# What a tautomerase surface asks of a three-helix binder

The surface in question is mostly greasy, built from loops, stretches of helix and a little strand, with a few charged side chains among the oily ones. It belongs to 4-oxalocrotonate tautomerase from Bacillota, a member of a family of small enzymes known for using an amino-terminal proline in catalysis. The binder that covers it is a 64-residue minibinder made of three helices. Helices two and three supply most of the contacts, and helix one reaches the target near its carboxy-terminal end.

Structures and outcomes alike are computed, not measured: each effect described here rests on how a structure prediction model scores the interface. Whether any of these designs binds in reality is unknown.

Target sequence: MPIINIKTLKLQQDKKNLIAERIYESTCNITAIPDIEIYFNEYDTYYIRGKLYDNENPVITVEIQGPAIEKEKISELSKAINEVILNTIENPNLKVNYFAYHFLGADNFAINGKLLSELLKE

Starting binder: SDEKIMRRMRRLVRESGSPELKEFYRRVKANYESQLKALPAEEIKAYLDFSLYYVIKKIAEANQ

A model of the two together, with the target as the first chain:
Amino acid sequence: MPIINIKTLKLQQDKKNLIAERIYESTCNITAIPDIEIYFNEYDTYYIRGKLYDNENPVITVEIQGPAIEKEKISELSKAINEVILNTIENPNLKVNYFAYHFLGADNFAINGKLLSELLKE
Amino acid sequence: SDEKIMRRMRRLVRESGSPELKEFYRRVKANYESQLKALPAEEIKAYLDFSLYYVIKKIAEANQ
Repeated sequence: MPIINIKTLKLQQDKKNLIAERIYESTCNITAIPDIEIYFNEYDTYYIRGKLYDNENPVITVEIQGPAIEKEKISELSKAINEVILNTIENPNLKVNYFAYHFLGADNFAINGKLLSELLKE
Repeated sequence: SDEKIMRRMRRLVRESGSPELKEFYRRVKANYESQLKALPAEEIKAYLDFSLYYVIKKIAEANQ
């Protein structure tokens, strides 16, 4: 159920596999919920401060939508994901620029067209 | 309400006989008890709702 979107430069498949495995382990350990979806969104172009970014200093942004967790656990997860990405992608100029964690609830998450709050009433 | 969700989850896990779901419940319970001081009630309930759904889903998958 945590939904993880990784906005990134194009990566080799073996790199994505390793990153996904380790991010799954970290997120599962923190949330206890093992239904974790990870999407790699590989960008063609990226702008920062109004200018087209060159590939010499690539940037990665990680966004998670999931159940509420404590601030300290969000911090722990952010640090773990940062380490996984930096250690897996061998580029000294790479930065994990942003990490954001958005809370979902039973009234703003739907499965097959039904709100989670409706599914749980039974 | 939180207690109701926890009781429902516990019952489903016990009835399932699944060691995996029993361990999942143990971890959820530990998180729930630790989060009483850290999160608003609405956010705790959301966490429990997702945990309950996971249990329901796994039981349904096992019974297919």

Each round makes one or more edits to the working design, which changes only when a variant is predicted to beat it.

## Tyr53 and the Glu70 edge

Round 1 is Y53I, on helix three. The binder's Tyr53 rests against Ile111, Leu116 and Leu120 of the target. With Y53I, the binder likely ranks alongside the working design, which stays as it is. The new Ile53 still touches Leu116 and Leu120 but no longer reaches Ile111. Perhaps a smaller greasy side chain is enough here, since the neighbouring target residues are greasy too.

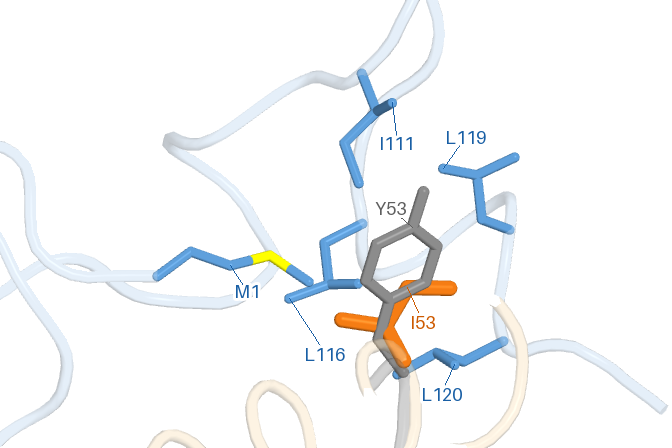
Y53I, with the old side chain in gray, the new one in orange and target residues including Ile111, Leu116 and Leu120 in blue. Throughout, dashed lines are the polar contacts of just the one model drawn; only those that persist from model to model count as bonds in the text.

Round 2 turns to helix two with Q35A. Gln35 lies against the target's Glu70. With this edit, the binder may well bind the target more avidly, by a plain margin in the prediction, and Q35A joins the working design. Ala35 has only a marginal contact with Glu70, but two binder neighbours gain hydrogen bonds: Asn31 to Lys73, and Ser34 to Glu70. A fair inference is that those polar contacts are worth more than the one Gln35 made.

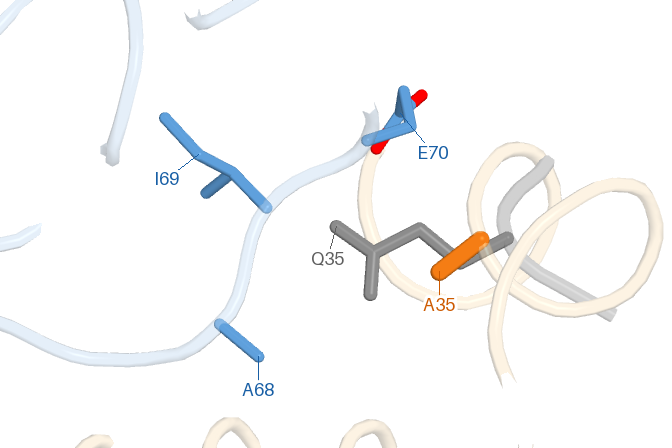
Q35A beside the target's Ala68, Ile69 and Glu70.

Round 3 combines A35M + K57M + N63R. Ala35 grazes Glu70, Lys57 on helix three forms a salt bridge with the target's Asp35, and Asn63 near the binder's end has no lasting contact. Under this triple variant, interaction with the target is predicted to be unaffected, so the working design stands. Met35 now sits on Ile69, while Met57 loses the salt bridge, as an uncharged side chain must. Arg63 finds no lasting contact. Gains and losses may cancel, but the three edits can't be separated.

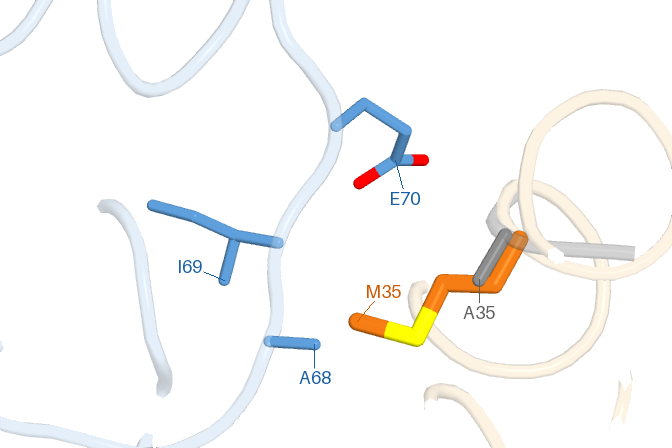
A35M beside the target's Ala68, Ile69 and Glu70.

## Asp35 and the turn around Leu39

Round 4 is K57R, which swaps one positive side chain for another opposite Asp35. In the K57R variant, the binder's predicted hold on the target is unchanged, and the working design is kept. Arg57 makes the same salt bridge that Lys57 made. The likely reason for the tie is simply that the charge is preserved.

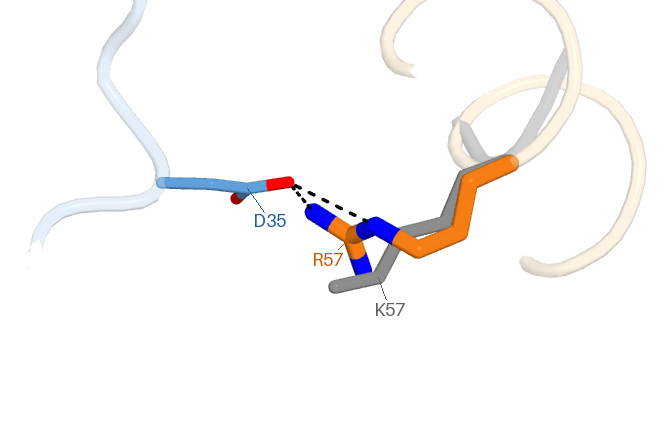
K57R facing the target's Asp35.

Round 5 makes three edits together: L39I + E43Y + A46Y. Leu39, in the loop between helices two and three, nestles against Ala68, Ile69 and Glu70. Glu43, early in helix three, lies on Ala68 and Phe103, and Ala46 just brushes Leu104 and Gly105. With these edits, the binder likely ranks far below the working design, which is retained. The model doesn't settle on a trustworthy arrangement of the complex, so no new contacts can be read. Two added aromatic rings may be too bulky for this stretch, though the blame can't be assigned to any one edit.

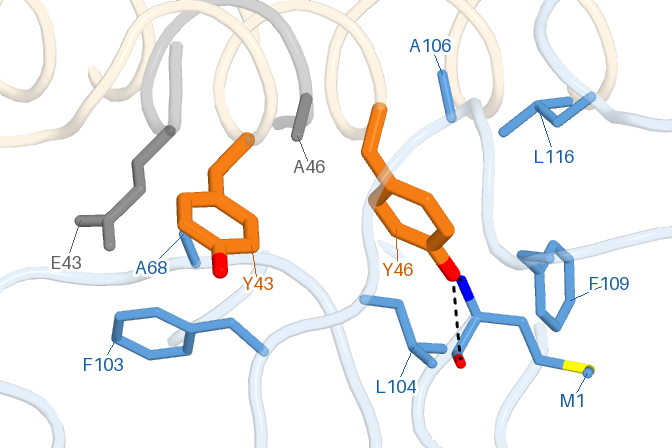
E43Y and A46Y among target residues including Ala68, Phe103 and Leu104.

Round 6 revisits the region with L39Y + E43S + Y47R. Leu39 and Glu43 have the contacts just described. Tyr47, one turn further along helix three, hydrogen-bonds to the backbone of the target's Thr31 and lies against Ile33 and Pro67. With this trio, the binder may well bind the target much less avidly, according to the prediction, and the working design stays. Again the modelled complex is too uncertain to yield contacts. Placing a charged Arg where Tyr met Ile33 and Pro67 could contribute, but the other two edits could as well.

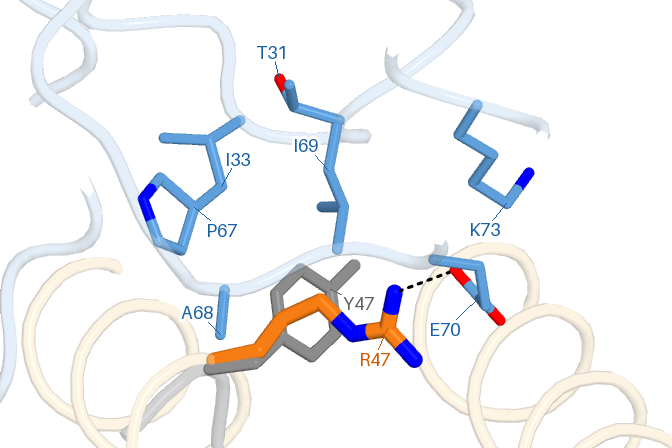
Y47R near target residues including Thr31, Ile33 and Pro67.

## Arg8, the helix two edge and Ser51

Round 7 is R8E + A35M + S51L. Arg8, on helix one, hydrogen-bonds to the backbone of Leu120 and forms a salt bridge with Glu122, both on the target. Ala35 sits at the edge of Glu70, and Ser51 on helix three just grazes Ile33. Under this variant, interaction with the target is predicted to be strongly disfavoured, and the working design is unchanged. Glu8 makes no lasting contact, Met35 reaches Ile69 and Leu51 presses on Ile33. Elsewhere, Phe24 loses Ala32 and Ile33, and Asn31 loses its bond to the backbone of Ile30. Swapping a positive charge for a negative one near Glu122 may hurt, but it comes bundled with two other edits.

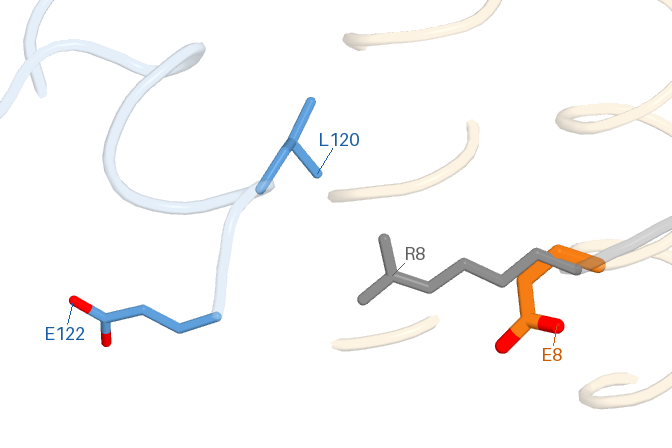
R8E near the target's Leu120 and Glu122.

Round 8 joins D2L + L36K + A38S. Asp2 on helix one and Leu36 on helix two have no lasting contact with the target, while Ala38 skirts Glu70. In this variant, the binder's hold on the target is stronger, by a plain margin in the prediction, so all three edits are carried forward. Yet Leu2 and Lys36 still touch nothing lasting, and Ser38 stays at the margin of Glu70. The one gain is between the binder's Tyr53 and the target's Leu119. The contacts don't really explain the improvement, and no single edit can claim it.

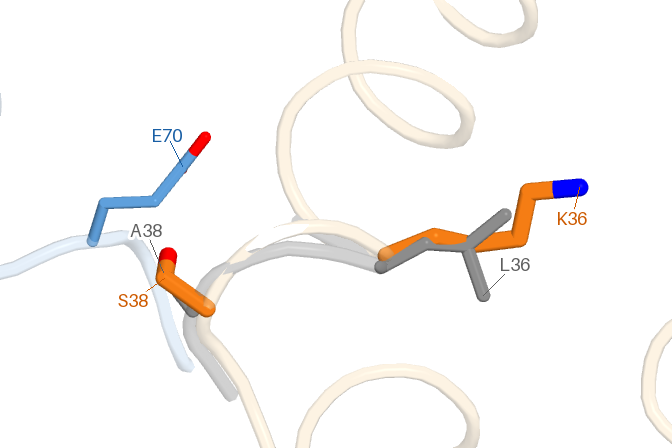
L36K and A38S, with the target's Glu70.

Round 9 tests S51Y alone. Ser51 lightly touches Ile33. With S51Y, the binder likely ranks far below the working design, which therefore stays. The predicted complex loses its definition, and no contacts can be read from it. The plain difference is size: a large aromatic ring replaces one of the smallest side chains, and there may be no room for it.

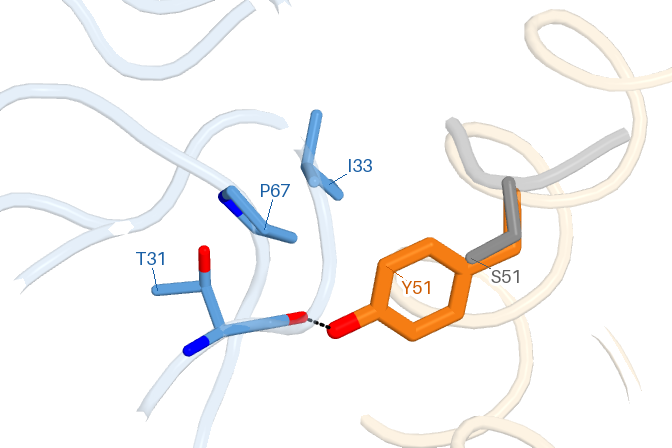
S51Y near the target's Thr31, Ile33 and Pro67.

Round 10 returns to helix one with R8H. Arg8 still holds the backbone of Leu120 and pairs with Glu122. With R8H, the binder may well bind the target just as before, in the model's estimate, and the working design is kept. His8 has no lasting target contact at all. The inference is that Arg8's bonds, though real in the model, add little to the predicted strength.

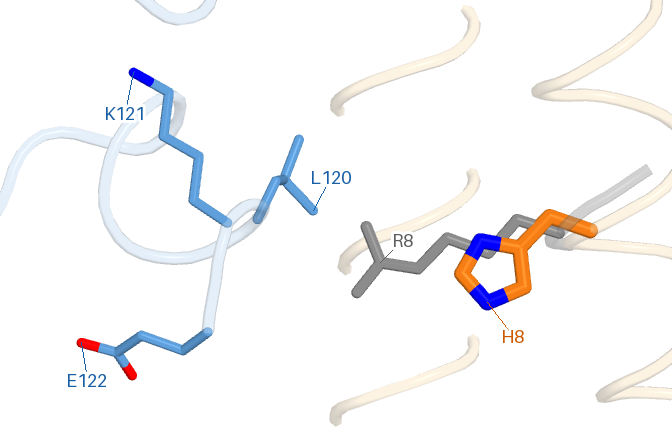
R8H near the target's Leu120, Lys121 and Glu122.

## The turn between helices two and three

Round 11 is P40S + I44T. Pro40 lies in the turn and Ile44 near the start of helix three, and neither makes lasting contact with the target. Under this variant, interaction with the target is predicted to be favoured, plainly so, and both edits enter the working design. Ser40 and Thr44 touch nothing on the target either, and Tyr47 even gives up its contact with Ile33. The contacts offer no explanation. Both edits replace greasy side chains with polar ones away from the target, but whether that matters is open.

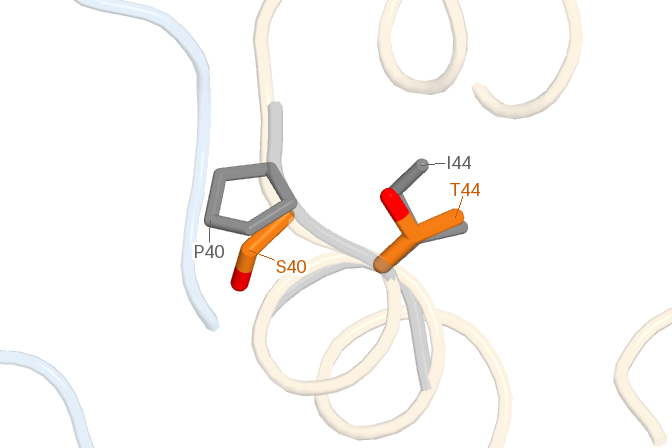
P40S and I44T, with no target residue close enough to be drawn.

Round 12 isolates L39Y. Leu39 sits against Ala68, Ile69 and Glu70. In the L39Y variant, the binder's predicted hold on the target is much weaker, so Leu39 remains. Oddly, Tyr39 gains hydrogen bonds to the backbone of Ile69, Glu70 and Lys71 and keeps touching Ile69 and Glu70. It loses Ala68, and Tyr53 loses Met1 and Leu119. Perhaps the larger, more polar side chain suits this spot poorly despite its new bonds.

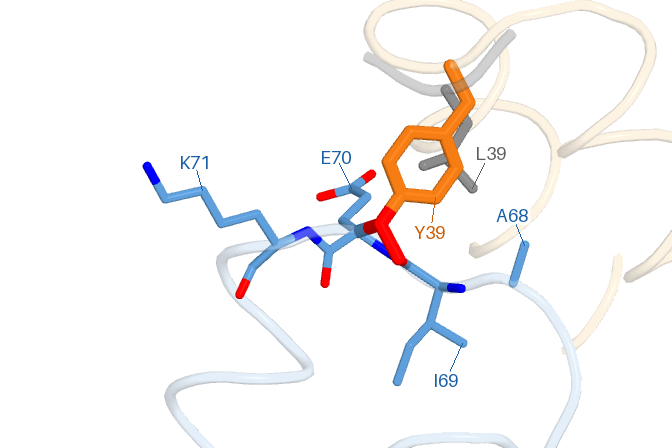
L39Y beside the target's Ala68, Ile69, Glu70 and Lys71.

## Arg27 and the Phe50 pocket

Round 13 is R27K on helix two. Arg27 hydrogen-bonds to the backbone of the target's Cys28 and Asn29 and lies along Ala32. With R27K, the binder likely ranks alongside the working design, by the model's reckoning, and nothing is carried forward. Lys27 keeps Ala32 but loses both hydrogen bonds. Those bonds therefore seem to contribute little, at least while the positive charge remains.

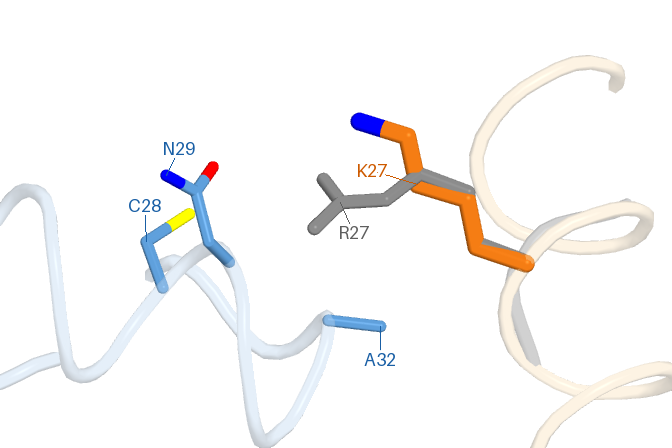
R27K near the target's Cys28, Asn29 and Ala32.

Round 14 brings R11Q + N31H + F50Y. Arg11 on helix one just reaches Glu122. Asn31 hydrogen-bonds to Lys73 and to the backbone of Ile30 and Thr31. Phe50, on helix three, is surrounded by Met1, Pro67, Leu104, Gly105, Phe109 and Leu116. With these edits, the binder may well bind the target far less avidly, the model suggests, and the working design holds. Gln11 has no lasting contact. His31 keeps its bonds to Ile30 and Lys73 but not the one to Thr31. Tyr50 bonds to Asp35 and the backbone of Met1, yet loses Pro67, Leu104 and Gly105. A polar hydroxyl may fit badly in so greasy a setting, though the other edits may share the blame.

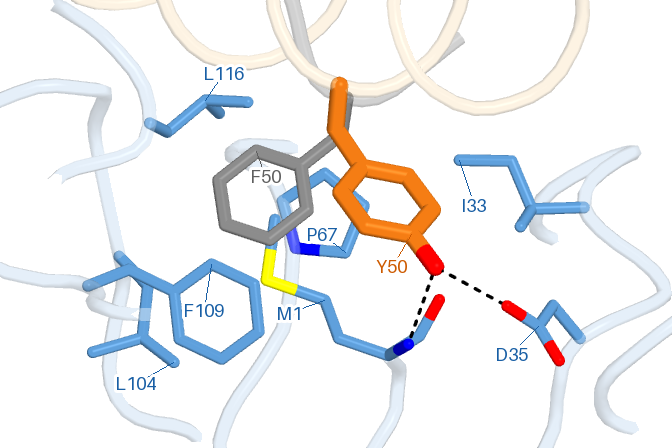
F50Y among target residues including Met1, Asp35, Pro67 and Leu104.

Round 15 pairs F50M + Y54A. Phe50 has the same greasy surroundings, and Tyr54, also on helix three, leans on Pro34 and Asp35. Under this variant, interaction with the target is predicted to be disfavoured, plainly though not drastically, and the working design stays. Met50 keeps Pro67, Leu104 and Phe109 but loses Met1 and Leu116, and Ala54 only skims Met1 and Asp35. Losing two aromatic rings probably costs greasy contact, with the share of each unknown.

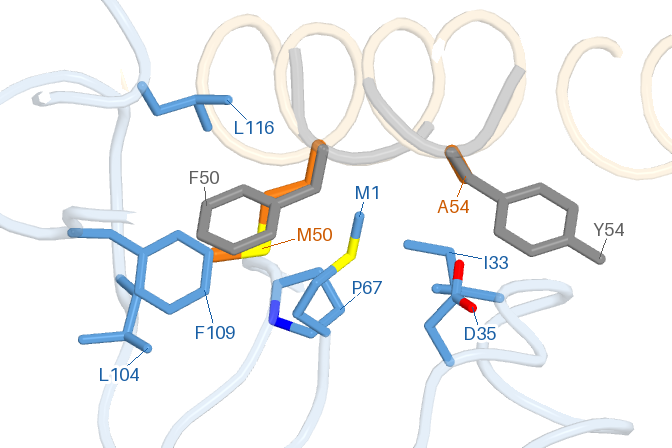
F50M and Y54A near target residues including Met1, Asp35, Pro67 and Leu116.

Round 16 combines L39R + F50W, at two positions whose contacts are already familiar. In this variant, the binder's hold on the target is far weaker, again as a prediction, and the working design is kept. Arg39 bonds to the backbone of Ile69 and touches Phe103, but leaves Ala68. Trp50 touches Pro2, Ile33 and Gly66 and bonds to the backbone of Leu104, but leaves Gly105. More contacts don't mean a better prediction here. A charged side chain at 39 and a larger ring at 50 are both plausible culprits.

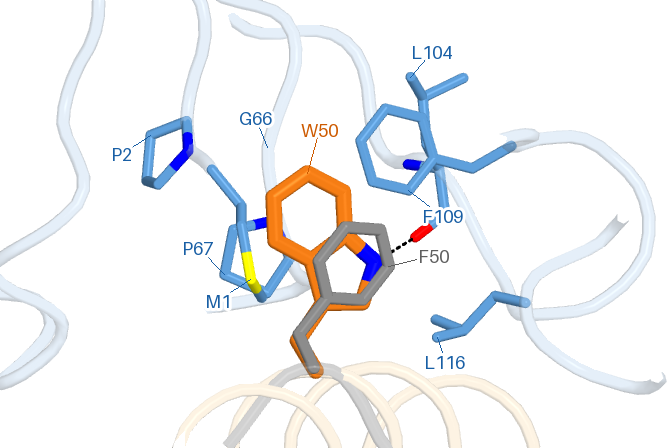
F50W among target residues including Met1, Pro2, Gly66 and Leu104.

## The Glu70 and Glu72 edge

Round 17 is S38K. Ser38, at the end of helix two, skims Glu70. With S38K, the binder likely ranks alongside the working design, as far as the model can tell, and Ser38 stays. Lys38 lies on Glu70 and forms a salt bridge with Glu72, as its charge would suggest, while Tyr53 loses Met1 and Leu119. The new attraction may be offset by those losses.

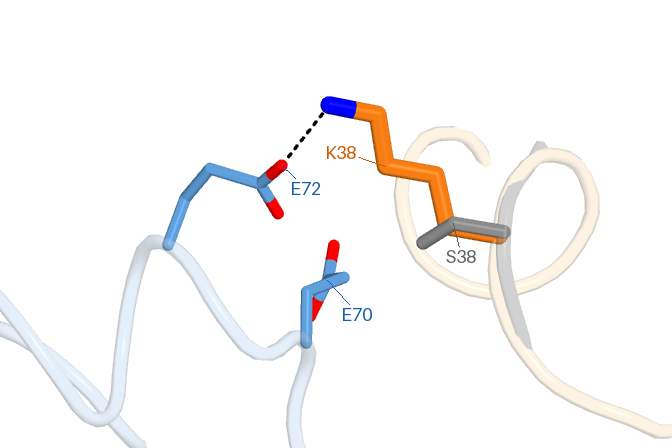
S38K beside the target's Glu70 and Glu72.

## The best design and what this target wants

The best design overall is the working design left by round 11, carrying D2L + Q35A + L36K + A38S + P40S + I44T. It is predicted to be far better than the starting binder.

Final binder: SLEKIMRRMRRLVRESGSPELKEFYRRVKANYESAKKSLSAEETKAYLDFSLYYVIKKIAEANQ

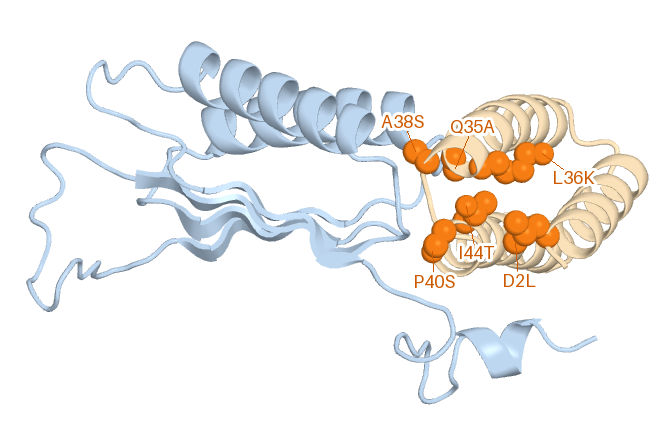
The whole final complex, with the target in pale blue, the binder in pale orange and the side chains that differ from the start as orange spheres.

The predictions favor a greasy core held by Leu39 and Phe50. At 39, Tyr alone is costly, and Ile and Arg appear only in failing combinations, so Leu is the side chain to keep. At 50, Tyr, Met and Trp all come in weaker variants, always with company, so the case for Phe is strong but not isolated. Position 53 is more forgiving and accepts Ile as well as Tyr.

Near Ile33, position 51 wants to stay small: Tyr alone is predicted to do great harm, and Leu belongs to a losing trio. Tyr47, Glu43 and Tyr54 are best left alone, though the evidence comes only from combined edits.

The charged contacts look more negotiable. Lys or Arg at 57 serves equally against Asp35, Lys can replace Arg at 27, and His at 8 costs nothing visible. Glu at 8 is still a poor bet beside Glu122, though it was never tested alone. Along the Glu70 edge, a small Ala at 35 is favored over Gln, while Ser and Lys at 38 are predicted to do equally well.

The broader lesson is to protect the greasy contacts first, to avoid bulk at 51 and polar replacements at 39, and not to count new hydrogen bonds as progress by themselves. Some of the gains come from edits that touch nothing on the target, and their cause remains open.